# Minibinder variants against a bacterial PadR family transcriptional regulator

The binder covers a mixed surface on its target, a bacterial PadR family transcriptional regulator. Helices present tyrosines and exposed backbone, neighbouring strands contribute a tryptophan, and arginines line the strands and loops. All structures and binding effects described here are computed rather than measured.

Target sequence: MRADAVRGHLDGLLLAVLEPGPLHGYAIIAAVQRRSGGALELRTGTIYPALQRLERTGLLRSSWDTSAGERRRRSYELTDAGRRSLADERTSWQEFTRAIGSVLNPDAPASPGLAT

Starting binder: SPQERKKRILNSLADRLREAVRNRDVKEAKRLIRQLSPFHPKNTIEELLAIADKFGKGEMSADELIDILLDVIFAAM

This is the structural model for those sequences.
Amino acid sequence: MRADAVRGHLDGLLLAVLEPGPLHGYAIIAAVQRRSGGALELRTGTIYPALQRLERTGLLRSSWDTSAGERRRRSYELTDAGRRSLADERTSWQEFTRAIGSVLNPDAPASPGLAT
Amino acid sequence: SPQERKKRILNSLADRLREAVRNRDVKEAKRLIRQLSPFHPKNTIEELLAIADKFGKGEMSADELIDILLDVIFAAM
Repeated sequence: MRADAVRGHLDGLLLAVLEPGPLHGYAIIAAVQRRSGGALELRTGTIYPALQRLERTGLLRSSWDTSAGERRRRSYELTDAGRRSLADERTSWQEFTRAIGSVLNPDAPASPGLAT
Repeated sequence: SPQERKKRILNSLADRLREAVRNRDVKEAKRLIRQLSPFHPKNTIEELLAIADKFGKGEMSADELIDILLDVIFAAM
């Protein structure tokens, strides 16, 4: 899947892979690739500006590994606002895919929706 | 061993990159970034060079650039 196909959804992807816990920036690329079965390839130049923007807007916060000294790496984690934004993103996506799926595949079983 | 040699090279590059960025020596930082090419895809190297240019333009702090560089370097280890 190409970068054009993920445009407009980048923030949701970054928030989703951070839900289980903090990750370093480069590990976020690997987490998205792994959870998508290799279908999504995020670029270094794309993710770091997005992480910085999400931190500036209060959806993420970052911290340092206190044991690493000069080799410390920054970890990112969701704030409460970030968790709420992710929940909203999931709800919107599920409603969108259900609606589109009904038009594209009228004979298929209805997609499971989150009733949240 | 090859893995020990790789670790020594990457640790040396990390130390030299930190120094170059702290001295705001963008030319040296980019030279050192190119030396990561044996360990990373070409597009990753090109993206790091572009990020270093943002640093040179004042669009990113030295600490932010160092964070990105170390994160990428130590992910390879």

Mutations are always in the binder. Each design is made from and compared with the reference, the best design so far, which is initially the starting binder.

## 1. Positions 18, 67 and 71

This design changes arginine 18 to lysine, aspartate 67 to serine and aspartate 71 to threonine. Arg18, in helix 1, pairs with target Glu70, and Asp67, in helix 4, with target Arg74. Nearby Asp71 forms a salt bridge to target Arg73 and hydrogen bonds to the target's Tyr48 and Gly25–Tyr26 backbone.

Here the mutations sharply lower predicted binding and are dropped. No reliable bound arrangement emerges. Disruption of the Asp71 network is a plausible cause, though this design does not isolate it.

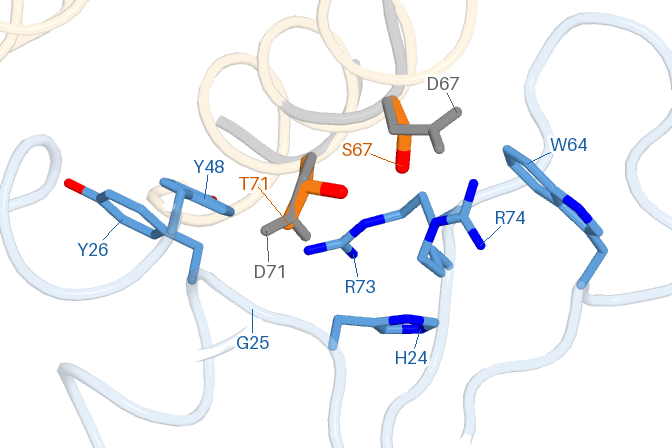
Aspartate 71 to threonine and aspartate 67 to serine, overlaid on the reference pose, with old side chains gray, new ones orange, and target residues, including Tyr26, Arg73 and Arg74, blue. Each close-up shows one of several predicted models, with close polar atoms joined by dashes; some don't hold up in repeat predictions, and the text doesn't count them.

## 2. Positions 48, 70 and 72

The mutations are leucine 48 to serine, leucine 70 to asparagine and valine 72 to leucine. Both original leucines only graze the target, whereas Val72 rests against target Tyr26 and Tyr48.

The variant's affinity is estimated to be lower than that of the reference, which stands. Its placement is uncertain, so contacts cannot explain the loss.

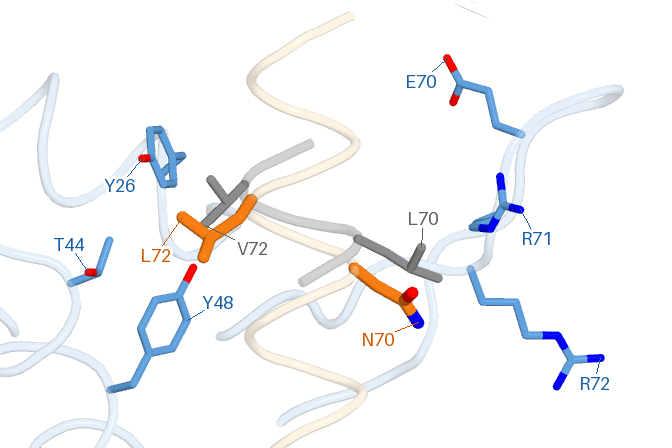
Valine 72 to leucine and leucine 70 to asparagine, with target Tyr26, Tyr48 and Arg72.

## 3. Position 18

Mutating arginine 18 to glutamate reverses the charge that pairs with target Glu70.

With this mutation, the modelled complex stays about as stable as before, and the reference is retained. Glu18 pairs with target Arg71, so one salt bridge may compensate for the other.

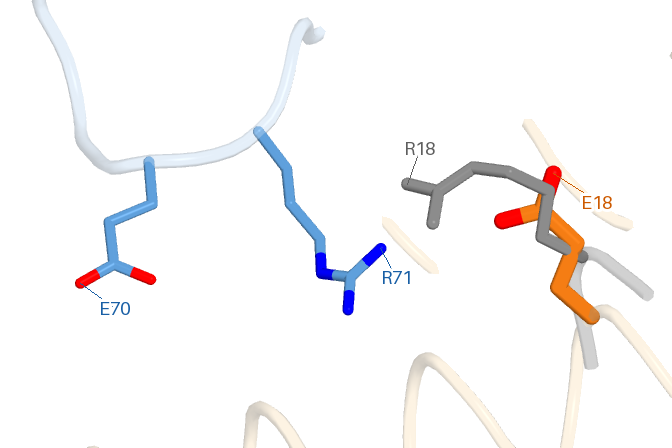
Arginine 18 to glutamate, with target Glu70 and Arg71.

## 4. Position 67

Changing aspartate 67 to leucine replaces a residue that touches target Trp64 and pairs with target Arg74.

Here the mutation keeps predicted binding steady and is not adopted. Leu67 lies against target Tyr48, Trp64 and Arg74, suggesting that nonpolar contact can substitute for the salt bridge.

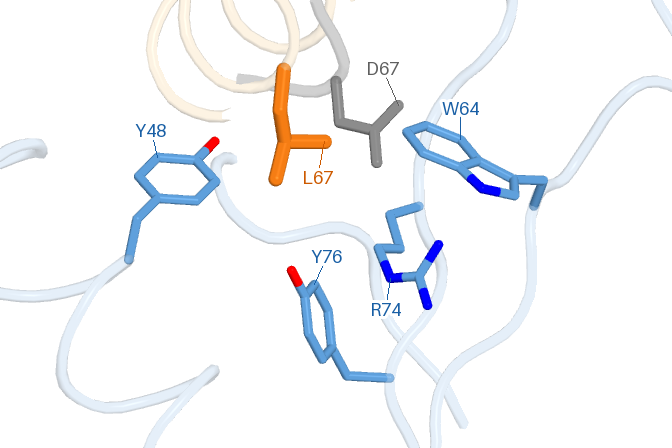
Aspartate 67 to leucine, with target Tyr48, Trp64 and Arg74.

## 5. Positions 67, 71 and 75

Helix 4 receives aspartate 67 to glutamate, aspartate 71 to isoleucine and alanine 75 to isoleucine. The aspartates pair with target Arg74 and Arg73, respectively, and Ala75 meets target Tyr26.

Affinity is estimated to be far lower than that of the reference, and the design is discarded. No dependable pose is found. Isoleucine cannot reproduce the side-chain hydrogen bonds of Asp71, although the other mutations may also contribute.

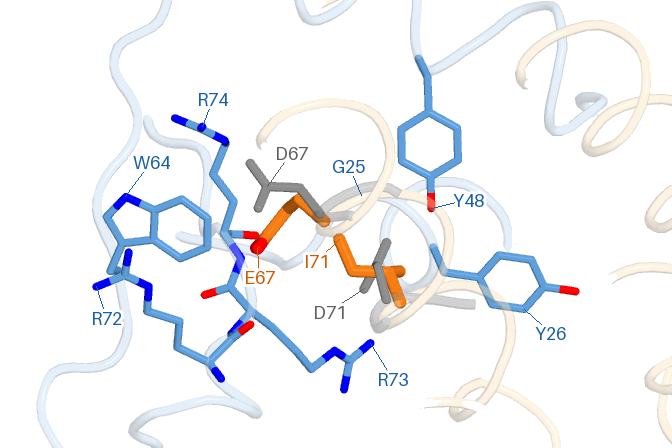
Aspartate 71 to isoleucine and aspartate 67 to glutamate, overlaid on the reference pose, with target Tyr26, Arg73 and Arg74.

## 6. Position 74

Mutating phenylalanine 74 to tyrosine adds a hydroxyl to a helix 4 ring lying against target Arg71 and Arg73.

The complex is predicted to hold as before, leaving the reference unchanged. Tyr74 contacts the same arginines, and its hydroxyl appears to add little.

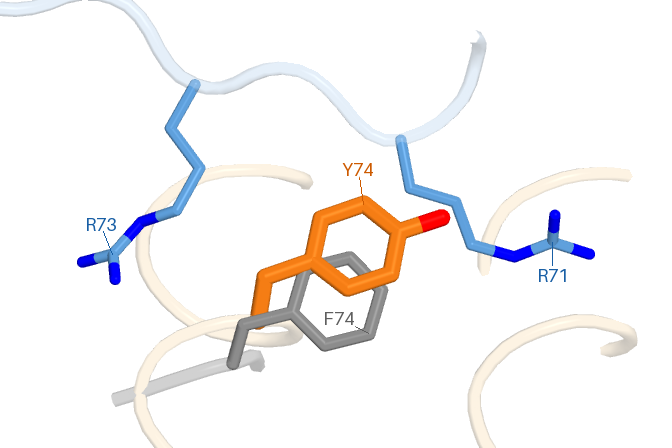
Phenylalanine 74 to tyrosine, with target Arg71 and Arg73.

## 7. Position 11

Changing asparagine 11 to glutamate replaces a helix 1 residue that hydrogen-bonds to target Arg71.

Here the mutation leaves computed binding level and is not kept. Glu11 forms a salt bridge with that arginine, perhaps gaining little because water competes for both charges.

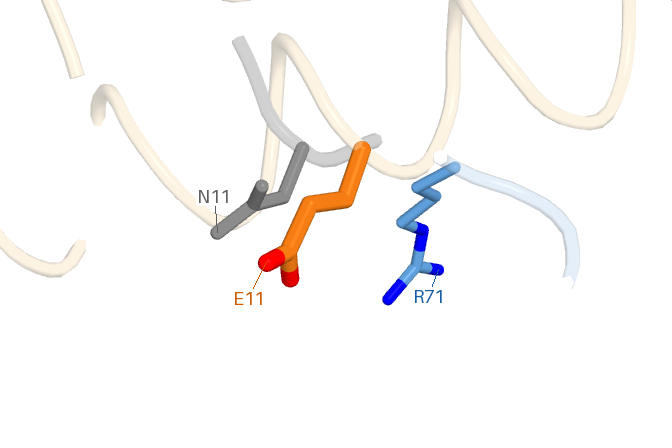
Asparagine 11 to glutamate, with target Arg71.

## 8. Positions 11, 48 and 51

This design combines asparagine 11 to histidine, leucine 48 to glutamate and isoleucine 51 to valine. Asn11 bonds to target Arg71. In helix 3, Leu48 and Ile51 brush target Thr44, and Ile51 also grazes target Gly45.

Estimated affinity falls far below that of the reference, which stands. Without a trustworthy pose, the cause remains unresolved.

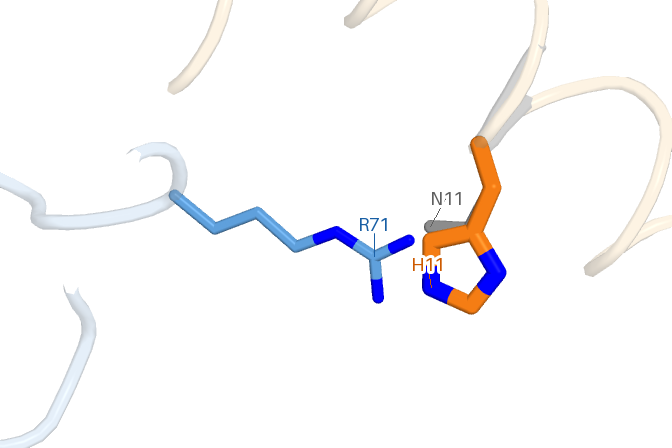
Asparagine 11 to histidine, overlaid on the reference pose, with target Arg71.

## 9. Position 71

The sole mutation is aspartate 71 to serine, at the residue linking target Gly25, Tyr26, Tyr48 and Arg73.

Owing to this mutation, the modelled complex weakens greatly, so aspartate stays. The variant cannot be placed reliably. Short, neutral serine probably cannot engage backbone amides and an arginine together, and loss of the carboxylate would also fit designs 1 and 5.

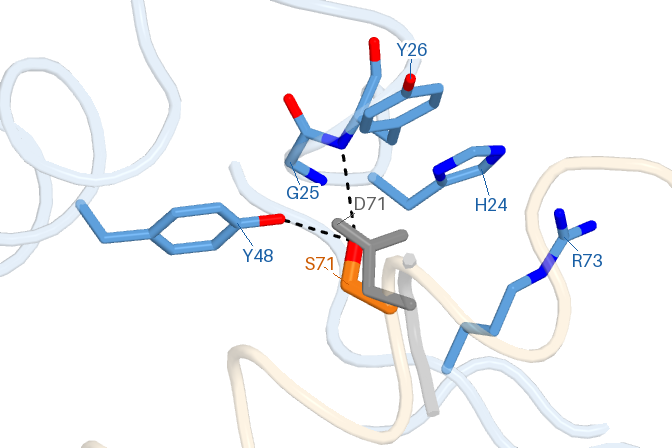
Aspartate 71 to serine, with target Gly25, Tyr26, Tyr48 and Arg73.

## 10. Position 47

Mutating glutamate 47 to aspartate shortens a helix 3 side chain that pairs with target Arg43 and hydrogen-bonds to the backbone of target Thr44 and Gly45.

Here the mutation raises predicted binding, and this design becomes the reference. Asp47 keeps those interactions and adds packing against target Gly45. The shorter acid may fit more closely and lose less flexibility on binding.

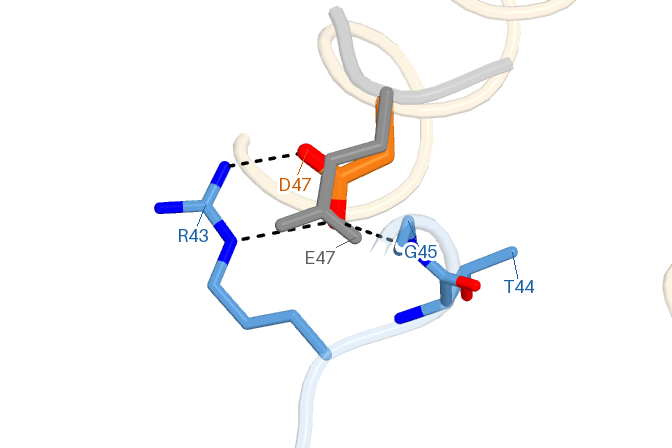
Glutamate 47 to aspartate, with target Arg43, Thr44 and Gly45.

## 11. Position 51

Changing isoleucine 51 to phenylalanine enlarges a residue that scarcely reaches target Thr44 and Gly45.

The variant's affinity is estimated to be much higher than that of the reference, which it replaces. Phe51 covers target Thr44, Gly45, Tyr48 and Pro49, although binder Asp47 loses its bond to the target's Thr44 backbone. The ring probably fills space that the glycine leaves open, burying more surface.

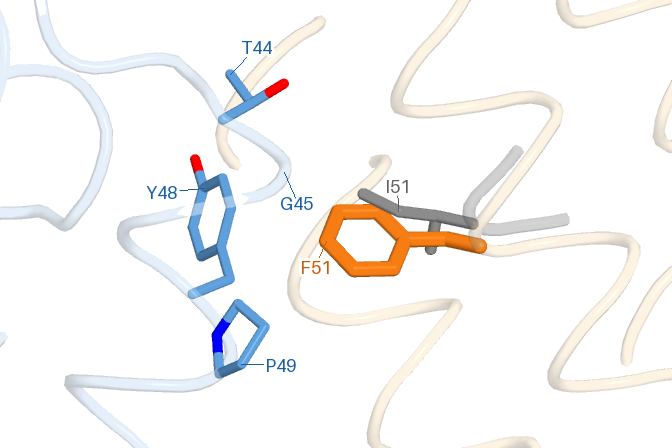
Isoleucine 51 to phenylalanine, with target Thr44, Gly45, Tyr48 and Pro49.

## 12. Positions 67, 68 and 70

The mutations are aspartate 67 to proline, isoleucine 68 to glutamine and leucine 70 to lysine. Asp67 contacts target Trp64 and Arg74, Ile68 meets target Tyr48, and Leu70 skims target Arg72 and Arg73.

Owing to these mutations, the predicted complex weakens markedly, and none is kept. Pro67 and Gln68 retain their neighbours, and Lys70 bonds to the backbone of target Glu70 and Arg72, but binder Val72 loses contact with target Tyr48. Proline may strain helix 4, or glutamine may suit the tyrosine ring poorly.

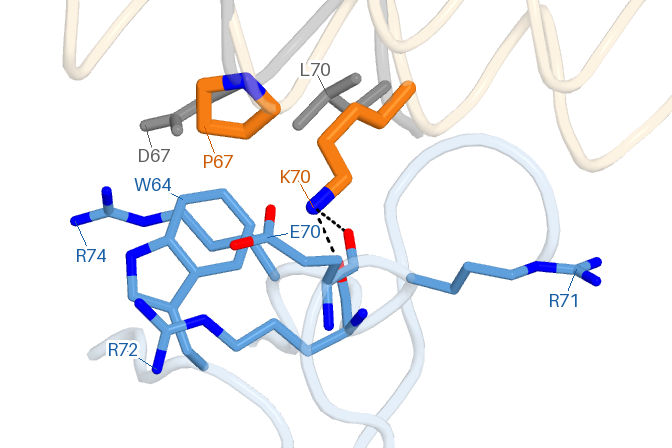
Leucine 70 to lysine and aspartate 67 to proline, with target Trp64, Glu70, Arg72 and Arg74.

## 13. Positions 18, 64 and 67

This design changes arginine 18 to glutamate, glutamate 64 to threonine and aspartate 67 to glutamate. Arg18 and Asp67 pair with target Glu70 and Arg74, while Glu64, in helix 4, lightly touches target Gln52.

Here the mutations lower computed binding and are set aside. Glu18 has no stable partner, Thr64 remains peripheral, and Glu67 trades the salt bridge for a hydrogen bond to target Tyr76. Binder Val72 again loses target Tyr48, which may contribute.

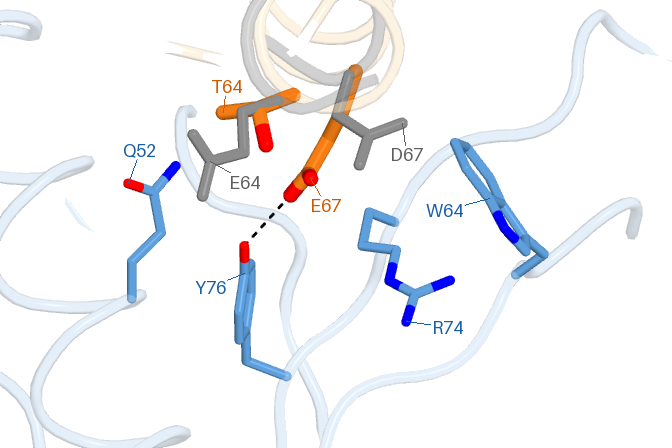
Aspartate 67 to glutamate and glutamate 64 to threonine, with target Gln52, Arg74 and Tyr76.

## 14. Positions 18, 67 and 74

The mutations are arginine 18 to glutamate, aspartate 67 to isoleucine and phenylalanine 74 to glycine. They replace the partners of target Glu70 and Arg74 and the ring against target Arg71 and Arg73.

Affinity is estimated to be higher than that of the reference, and all three carry forward. Glu18 pairs with target Arg72, Ile67 rests on target Trp64 and Arg74, and Gly74 makes little contact. Binder Asn11, Ala14 and Asp15 gain interactions with target Arg71. Removing the ring may let that arginine settle against helix 1, but no single mutation can be credited.

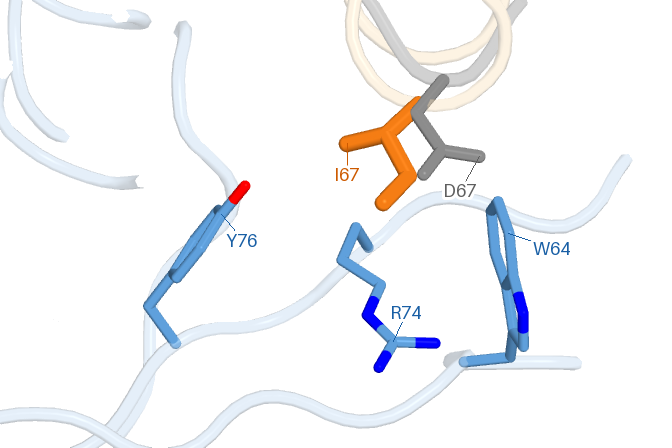
Aspartate 67 to isoleucine, with target Trp64, Arg74 and Tyr76.

## 15. Position 67

Mutating isoleucine 67 to valine trims the side chain facing target Trp64 and Arg74.

The complex is expected to remain about as stable, and isoleucine is retained. Val67 keeps both contacts, so the extra carbon seems dispensable.

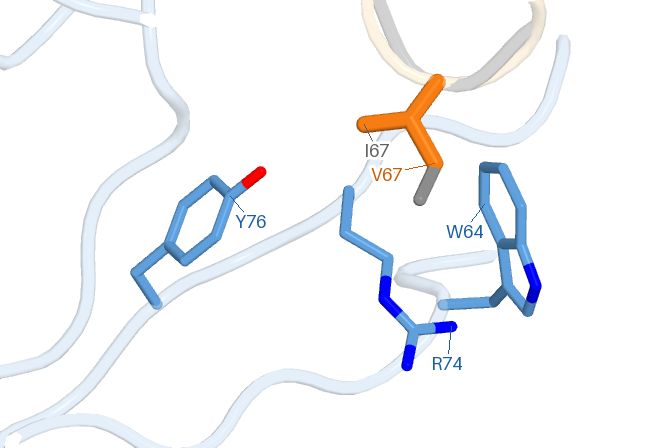
Isoleucine 67 to valine, with target Trp64, Arg74 and Tyr76.

## 16. Position 43

Changing asparagine 43 to glutamate alters a helix 3 residue that lies against target Arg43 and bonds to it through the binder backbone.

Here the mutation keeps predicted binding steady and is not adopted. Glu43 loses the packing and forms no salt bridge, but the backbone bond persists, which may explain the tolerance.

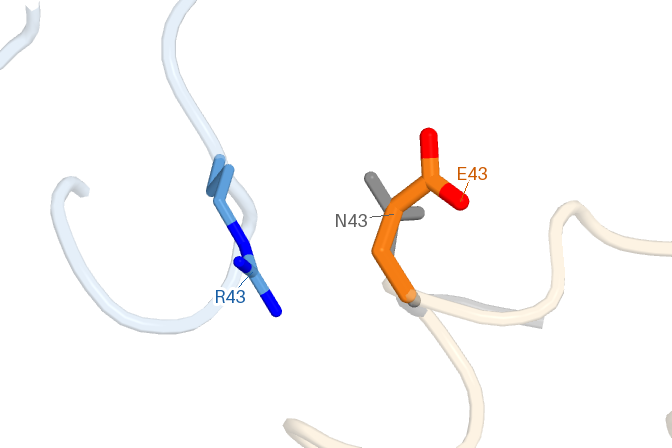
Asparagine 43 to glutamate, with target Arg43.

## Final design and target preferences

Design 14 is the best overall, with predicted binding far stronger than at the start. It carries arginine 18 to glutamate, glutamate 47 to aspartate, isoleucine 51 to phenylalanine, aspartate 67 to isoleucine and phenylalanine 74 to glycine.

Final binder: SPQERKKRILNSLADRLEEAVRNRDVKEAKRLIRQLSPFHPKNTIEDLLAFADKFGKGEMSADELIIILLDVIGAAM

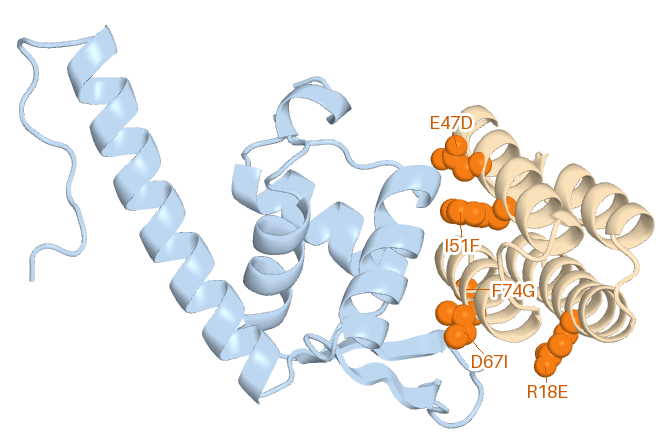
The final complex, with the target pale blue, the binder pale orange and side chains that differ from the start as orange spheres.

The predictions favor aspartates at binder positions 47 and 71, each engaging target backbone and an arginine, and phenylalanine at 51, over target Gly45 and Pro49. Nonpolar binder residues at 68, 72 and 75 cover target Tyr26 and Tyr48, although none is varied alone.

Binder position 67 accepts aspartate or a branched nonpolar residue, and positions 11, 18, 43 and 74 tolerate the single substitutions tried. Glu18 and Gly74 are favored as a set with Ile67, with the acidic face of helix 1 meeting target Arg71 and Arg72.

The predictions argue most clearly against replacing binder Asp71. On the less direct evidence of combined mutations, they also disfavor proline within helix 4 and polar replacements for the nonpolar residues at binder positions 48, 68 and 70.